# Reading the interface of a minibinder for a single-strand DNA-binding protein

How can a small helical protein grip a surface that mixes greasy side chains with charges of both signs? Covering nonpolar surface favors binding, but any polar group that loses its water needs a new partner. This is the problem posed by the strands and loops of our target, a single-strand DNA-binding protein from Streptosporangiaceae.

Target sequence (possibly one domain of the protein): MDRNEVVLVGRLSAVPEQRSMPSGDTLTTWKVIVKRRPGPGRSRRPCDIVPCVTFDPEVADALAAIEARTMIEMTGSLRSRIFGPNGAKVWRYEVEAKTVAPVEPSLSEPSPEPTEPAEPSAPRSVSDLAGVA

Starting 84-residue binder: GEEMKEVIKKFGREFLEKMEKGEEISNNEILFMFYIIGEYGLNDPDIMVYYYDFERKGKSDPEKRKYHKEKLKEIIKKFLKKNQ

Folding the sequences together gives this model.
Amino acid sequence: MDRNEVVLVGRLSAVPEQRSMPSGDTLTTWKVIVKRRPGPGRSRRPCDIVPCVTFDPEVADALAAIEARTMIEMTGSLRSRIFGPNGAKVWRYEVEAKTVAPVEPSLSEPSPEPTEPAEPSAPRSVSDLAGVA
Amino acid sequence: GEEMKEVIKKFGREFLEKMEKGEEISNNEILFMFYIIGEYGLNDPDIMVYYYDFERKGKSDPEKRKYHKEKLKEIIKKFLKKNQ
Repeated sequence: MDRNEVVLVGRLSAVPEQRSMPSGDTLTTWKVIVKRRPGPGRSRRPCDIVPCVTFDPEVADALAAIEARTMIEMTGSLRSRIFGPNGAKVWRYEVEAKTVAPVEPSLSEPSPEPTEPAEPSAPRSVSDLAGVA
Repeated sequence: GEEMKEVIKKFGREFLEKMEKGEEISNNEILFMFYIIGEYGLNDPDIMVYYYDFERKGKSDPEKRKYHKEKLKEIIKKFLKKNQ
């Protein structure tokens, strides 16, 4: 069974653009900025700018509630197309979104480490904390 | 850049010639011309609307194909006028 799944966590670059199509559907486009790991001796992180699209009104509505530069998580599929006559082929890639939501650290409950809200007492000092959770 | 504009001019003129002669124009040619003019030629998101509309729904219906070919003809003429 074929699988084509993309997950992006990054910042919404600008307010998404929406346009009506002759078919009656709405085209919604945006870009997600995803920062990479910094290299040695660099103070700035390079980033990837990922073009995204949706025709799904529920995804478009979710995006409309999100301000520019908000951190988002989105899922979707990578769409690859090659066009053009022999001698002038063009490759195009974009992500067609299935879900989009803002990422809010204080509202999200990371399941793996409830350490703390508030930091309970420190673990026992411990050489006897040999067990790592 | 300037290389992409020359590609657009070349294939844009070929498209217009095929339209005038009544020659067959493939779905791939239509998609290609919408895309390169929309992204590189005029940098115009309104043109990309036609790209997506054609790819999703226009290419399989003869009347919609005709509509998109006429729209593309208008767009190519606009590009050639601005980039003589």

All structures here are computed, as is every verdict on whether a mutation helps, hurts or leaves binding alone; nothing was measured. Each design is compared with the template, the best design up to that point. Mutations are always in the binder.

## Helix 2 and the target's F83

Binder F32 lies against target F83, G84, P85, A88 and V90. What does F32W do?

Result: Predicted affinity rises, and this design becomes the template. W32 gives up V90 but keeps the other contacts and hydrogen-bonds to the backbone of target A88, while binder L31 gains contact with target R81. Tryptophan probably suits this patch by combining a broad ring with a hydrogen-bond donor.

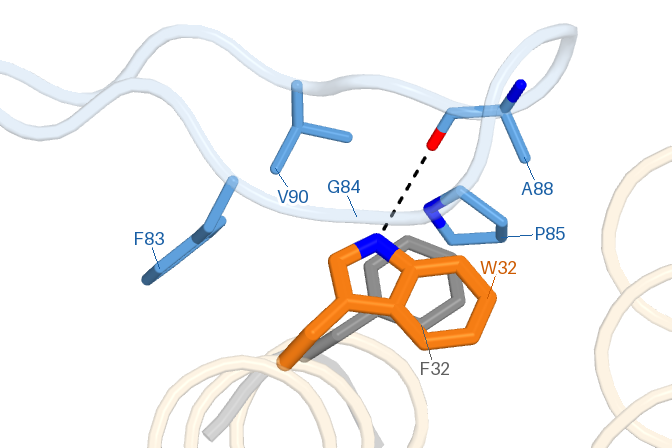
F32W beside target F83, G84, P85, A88 and V90, with the old side chain gray, the new one orange and target residues blue. Only one of the repeated predictions is pictured each time, with dashes for its possible hydrogen bonds; the discussion ignores those that don't recur across predictions.

Binder W32 now covers target F83, G84, P85 and A88. How does W32Q compare?

Result: It ranks lower. Q32 still touches F83 and hydrogen-bonds to the target backbone at I82 and G84, but it leaves P85 and A88, and the pose shifts. Hydrogen bonds apparently cannot replace the ring's coverage.

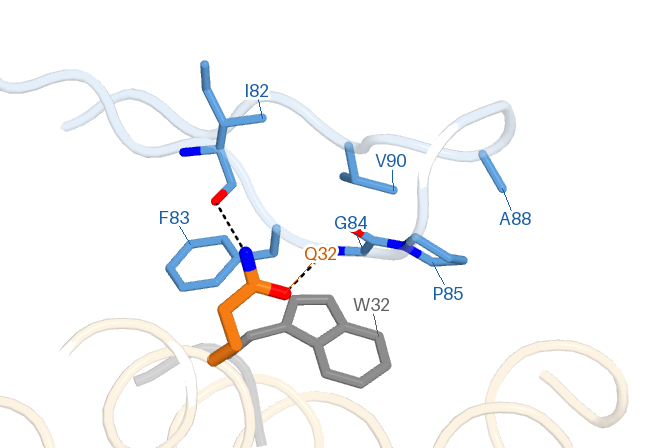
W32Q with target I82, F83, G84, P85, A88 and V90.

Binder L31 touches target R81 and F83. What follows from L31V?

Result: Predicted binding is about the same, and the template stays. The shorter valine only grazes both residues, suggesting that leucine's contacts contribute little.

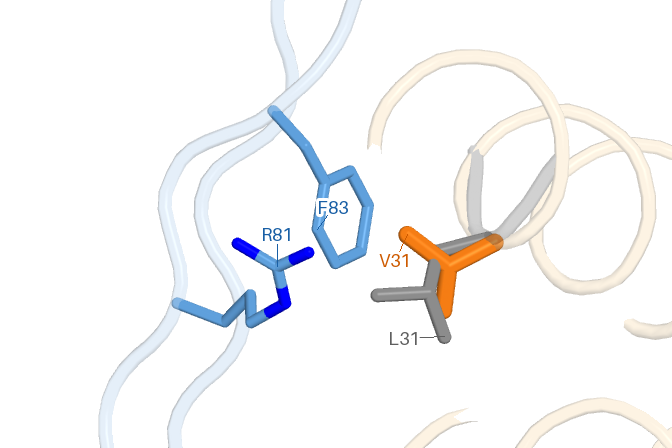
L31V near target R81 and F83, with the old binder overlaid on the new pose.

## Contacts across the binder's helices

Binder F11 rests on target P85, and binder K57 forms a salt bridge with target D25. What happens with F11L and K57S together?

Result: The modelled interaction gets much weaker. L11 has no stable contact, S57 merely brushes target S23, and binder W32 loses its backbone hydrogen bond. Losing either the ring or the charge could be responsible.

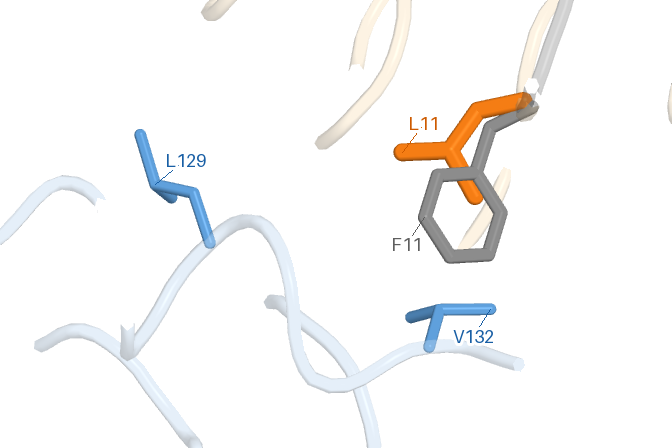
F11L with target L129 and V132, the old binder overlaid on the new pose.

Binder Y35 touches target F83, V90 and R92; binder V49 touches target R19 and M21; binder Y67 touches target P22. How does the combination Y35A, V49I and Y67M fare?

Result: Predicted affinity falls sharply. I49 keeps valine's partners, but A35 reaches only F83 and M67 has no lasting contact. The missing tyrosine rings are plausible causes, though no mutation is tested alone.

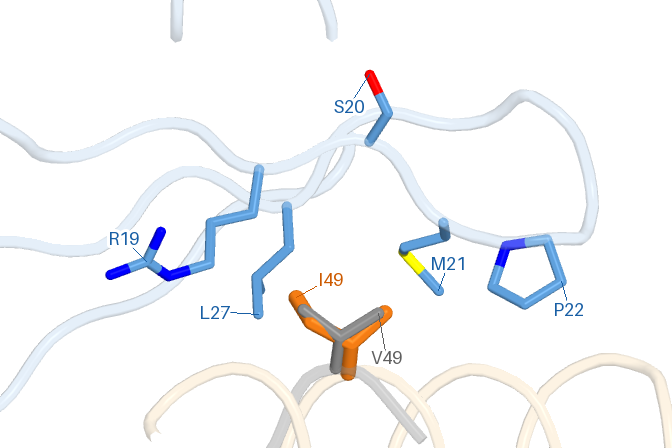
V49I among target R19, S20, M21, P22 and L27.

Binder R56 forms a salt bridge with target D25 and lies against target F55. What is the effect of R56V?

Result: Predicted binding is weaker. V56 retains F55 but cannot pair with D25, so arginine's long reach to that charge probably matters.

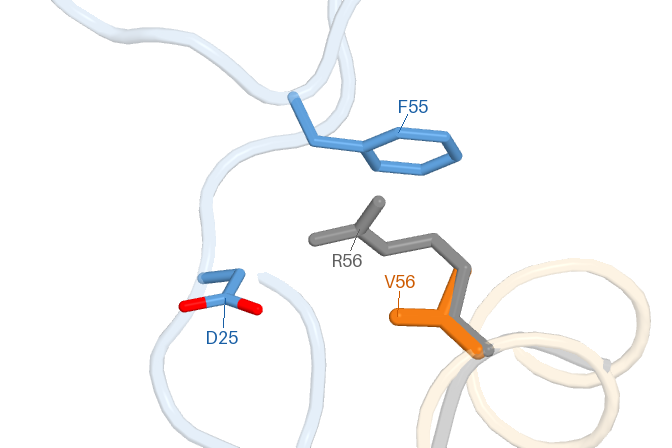
R56V near target D25 and F55, with the old binder overlaid on the new pose.

Binder F11 and W32 both meet target P85, and W32 also bonds to the backbone of target A88. What about F11Y with W32Y?

Result: The ranking hardly moves, so the template is kept. Y11 still touches P85, while Y32 contacts target F83, G84, P85 and V90 and preserves the hydrogen bond. Tyrosine seems able to supply both ring and donor.

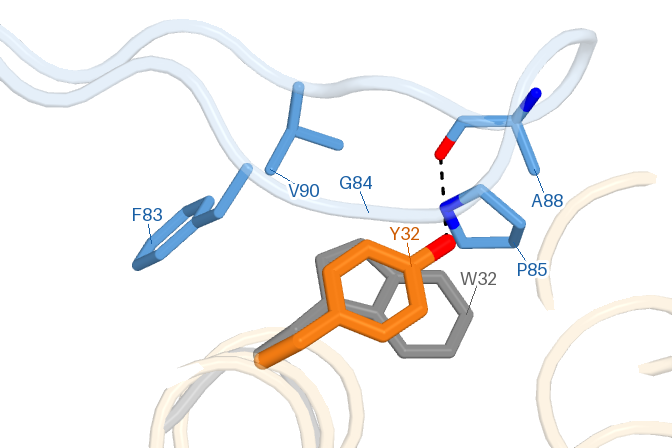
W32Y with target F83, G84, P85, A88 and V90.

Binder V7 skims target A88. Binder Y52 contacts target L27, V53, F55 and E94, and hydrogen-bonds to R92 and E94. How do V7I and Y52W perform?

Result: The design ranks lower. I7 remains peripheral. W52 keeps the packing and adds target R81, but the hydrogen bonds disappear, which points to the lost hydroxyl without proving it responsible.

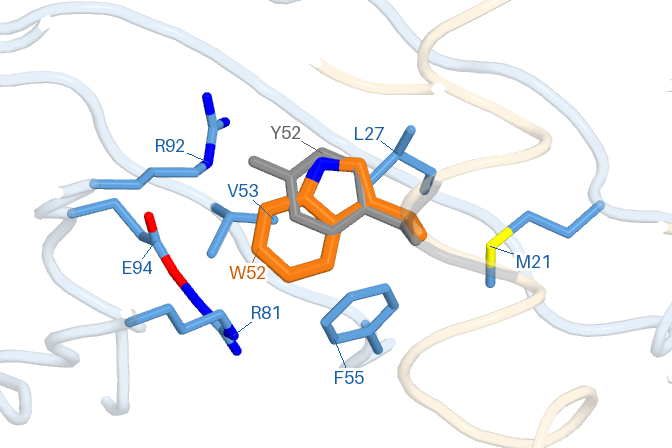
Y52W among target L27, V53, F55, R81, R92 and E94, with the old binder overlaid on the new pose.

Binder Y35 spans target F83, V90 and R92, while binder R56 and K57 both pair with target D25. What comes of Y35A, R56M and K57R?

Result: Predicted binding is far weaker. The pose shifts, A35 touches only F83, and M56 keeps target F55 without a salt bridge. R57 holds D25 and adds target S23, making the other substitutions the likelier causes.

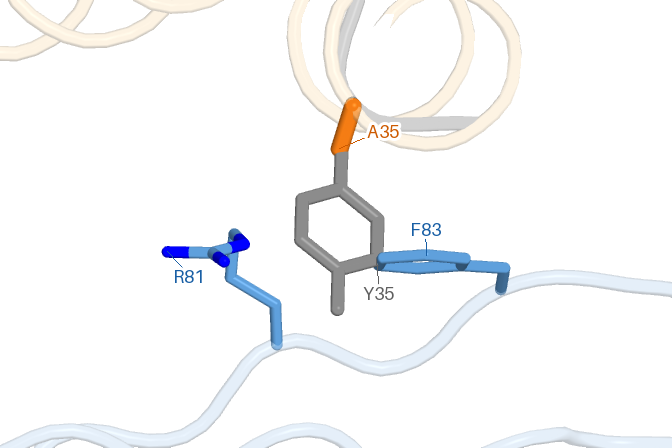
Y35A near target R81 and F83, with the old binder overlaid on the new pose.

Binder V7 is close to target A88, binder Y52 sits among target L27, V53, F55, R92 and E94, and binder R56 meets target D25 and F55. What do V7R, Y52A and R56T do together?

Result: The design ranks far lower. No reliable binding pose emerges, so new contacts cannot be read. Removing both the tyrosine ring and the arginine charge may take away too much support.

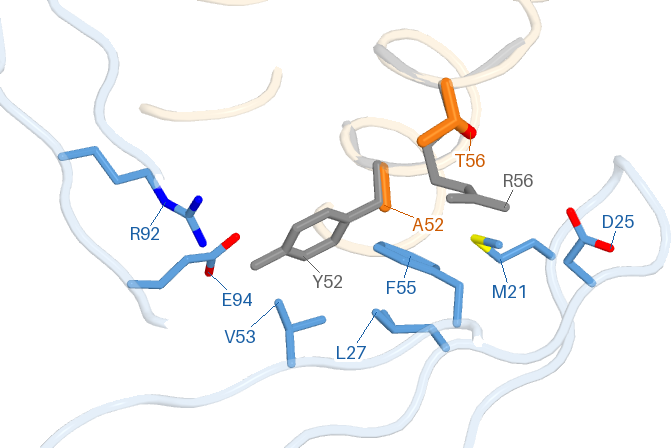
Y52A and R56T near target D25, L27, V53, F55, R92 and E94, with the variant overlaid on the earlier design's pose.

Binder F11 touches target P85, and binder R56 touches target D25 and F55. How does F11P with R56K compare?

Result: Predicted affinity falls steeply. P11 makes no persistent contact, and proline may also disturb helix 1. K56 keeps F55 but misses the salt bridge, so a positive charge alone does not guarantee that pairing.

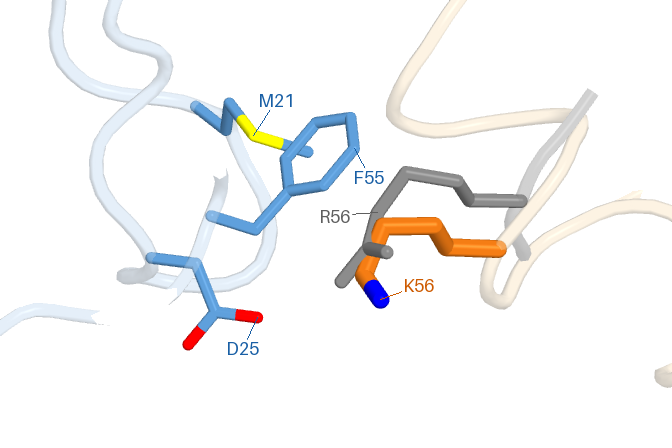
R56K with target M21, D25 and F55.

## Around the target's V90 and its arginines

Binder I36 only grazes target V90. What does I36E do?

Result: The modelled interaction becomes much weaker. E36 grazes V90 too, and the contacts do not explain so large an effect. An unpaired charge in nonpolar surroundings is one possibility.

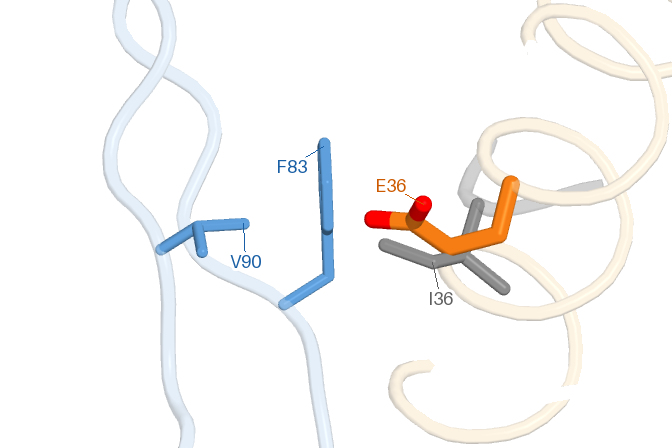
I36E near target F83 and V90.

Binder F11 meets target P85, binder L31 meets target R81 and F83, and binder M48 lightly touches target R92. What follows from F11Y, L31A and M48F?

Result: Predicted binding is stronger, and all three mutations enter the template. Y11 keeps P85, A31 keeps only F83, and F48 brushes target L27. Binder N28 trades its F83 contact for a hydrogen bond to R81, and binder W32 gains target V90. The smaller alanine may make room for this adjustment, but credit belongs to the set.

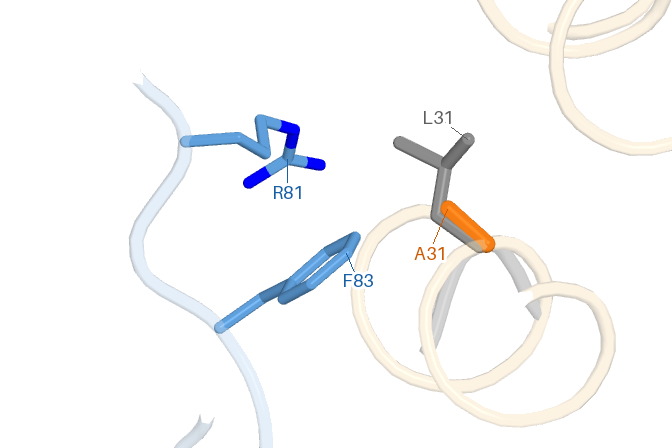
L31A near target R81 and F83, with the old binder overlaid on the new pose.

Binder I36 now has no consistent target contact, and binder P45 rests against target R19. How do I36T and P45K fare?

Result: Predicted affinity rises, and both are carried into the template. T36 just reaches target V90, while K45 keeps R19 and forms a salt bridge with target E17. That charge pair is a likely contributor, though it is not isolated.

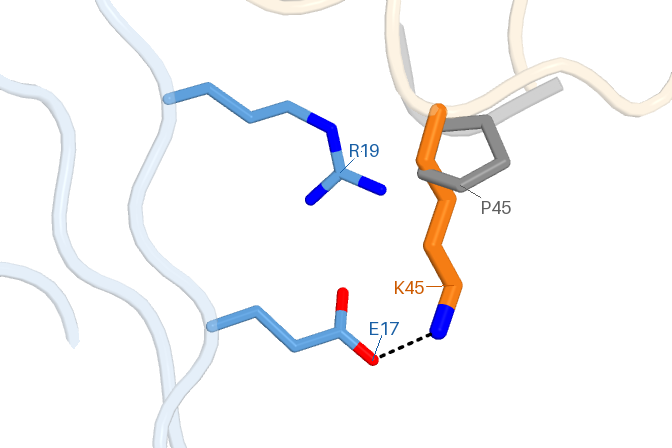
P45K with target E17 and R19.

## The target's L27, R81 and R92

Binder Y52 still contacts target L27, V53 and F55 and hydrogen-bonds to R92 and E94. What is the effect of Y52M?

Result: Predicted binding is much weaker. M52 holds only L27 and F55, with no hydrogen bonds. As the tryptophan design also suggested, this position seems to need a ring with a well-placed polar tip.

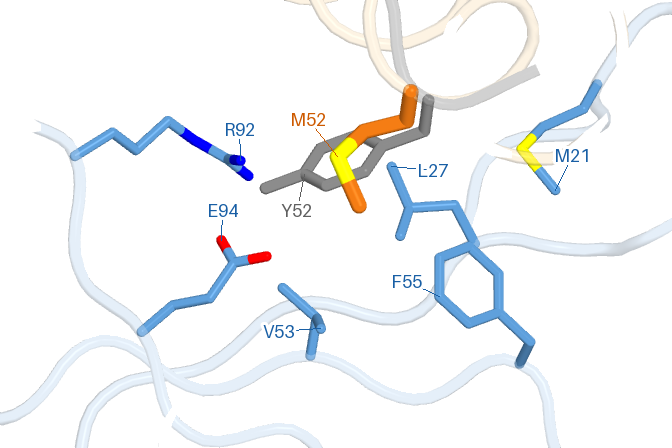
Y52M among target L27, V53, F55, R92 and E94.

Binder V7 skims target A88, and binder N28 hydrogen-bonds to target R81. What happens with V7I and N28D?

Result: Predicted affinity holds about level, and neither mutation is kept. I7 sits more firmly against A88. D28 forms a salt bridge with R81, touches target F83 and bonds to the backbone of target G84. The cost of stripping water from a charge may offset these gains.

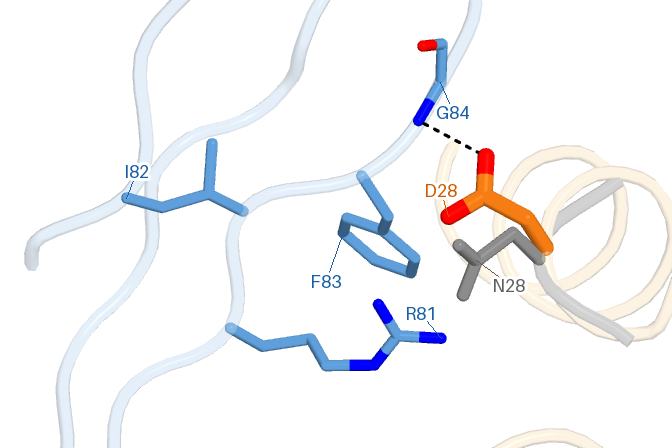
N28D with target R81, I82, F83 and G84.

Binder V7 lies near target A88, and binder A31 and Y51 both touch target F83. How does the combination V7Q, A31V and Y51D rank?

Result: It ranks far lower. Q7 grazes target G87 and A88, and V31 keeps F83. D51 leaves F83 for a salt bridge with target R81, while binder N28 loses its bond to R81. The new charge pair may be a poor exchange for the ring, though the other mutations could contribute.

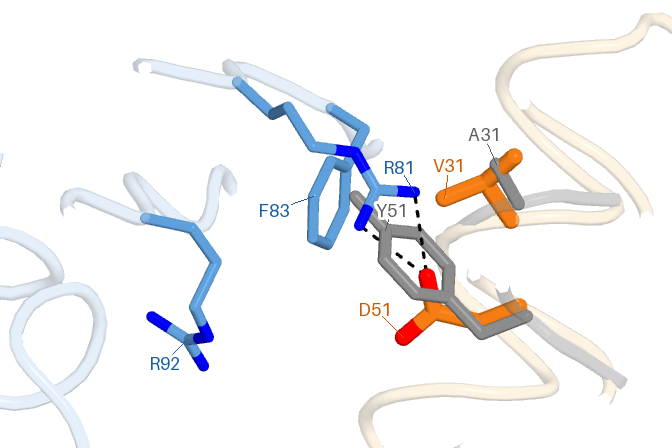
Y51D and A31V near target R81, F83 and R92.

Binder Y51 lies against target F83. What does Y51R do on its own?

Result: The modelled interaction gets weaker. R51 keeps F83 but brings positive charge close to target R81 and R92, where repulsion is likely. With the aspartate design, this suggests that an uncharged ring fits better than either charge.

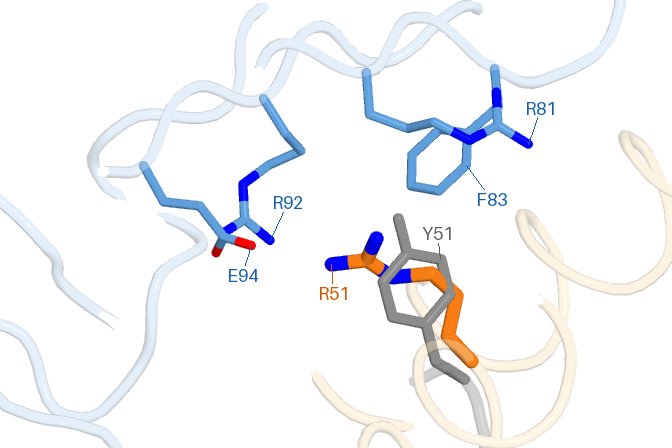
Y51R with target R81, F83, R92 and E94.

## What this target wants from a binder

The best design overall is the template completed by I36T and P45K, which also carries F11Y, L31A, F32W and M48F. It ranks far above the start, and its interface is predicted with confidence.

Final sequence: GEEMKEVIKKYGREFLEKMEKGEEISNNEIAWMFYTIGEYGLNDKDIFVYYYDFERKGKSDPEKRKYHKEKLKEIIKKFLKKNQ

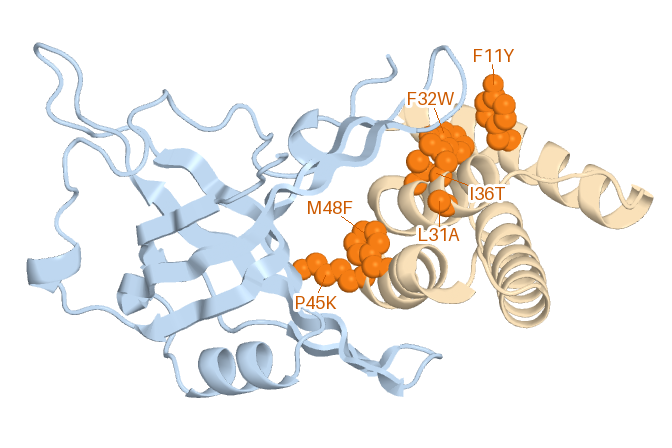
The final complex, with the target pale blue, the binder pale orange and side chains that differ from the start as orange spheres.

The predictions favor aromatic coverage of the target's F83-to-V90 stretch. Binder position 32 does best with a ring that can donate a backbone hydrogen bond. Rings at binder 11, 35 and 51 also appear valuable, although 11 and 35 were changed only in combinations. Binder 31 can be small.

At binder 52, the predictions favor tyrosine, which covers target L27, V53 and F55 while bonding to R92 and E94. They also favor positive charges that reach acidic partners: arginine at binder 56 for target D25 and, less certainly, a basic residue at 57 for D25 and lysine at 45 for E17. Binder D46 and E55 pair with target R19 and R81, and D53 bonds to target S23, but these were never varied.

The predictions disfavor giving up these rings, replacing Y52 or R56, placing glutamate at binder 36, and putting a charge at 51. An added salt bridge or hydrogen bond does not by itself ensure stronger predicted binding, especially when it costs aromatic contact.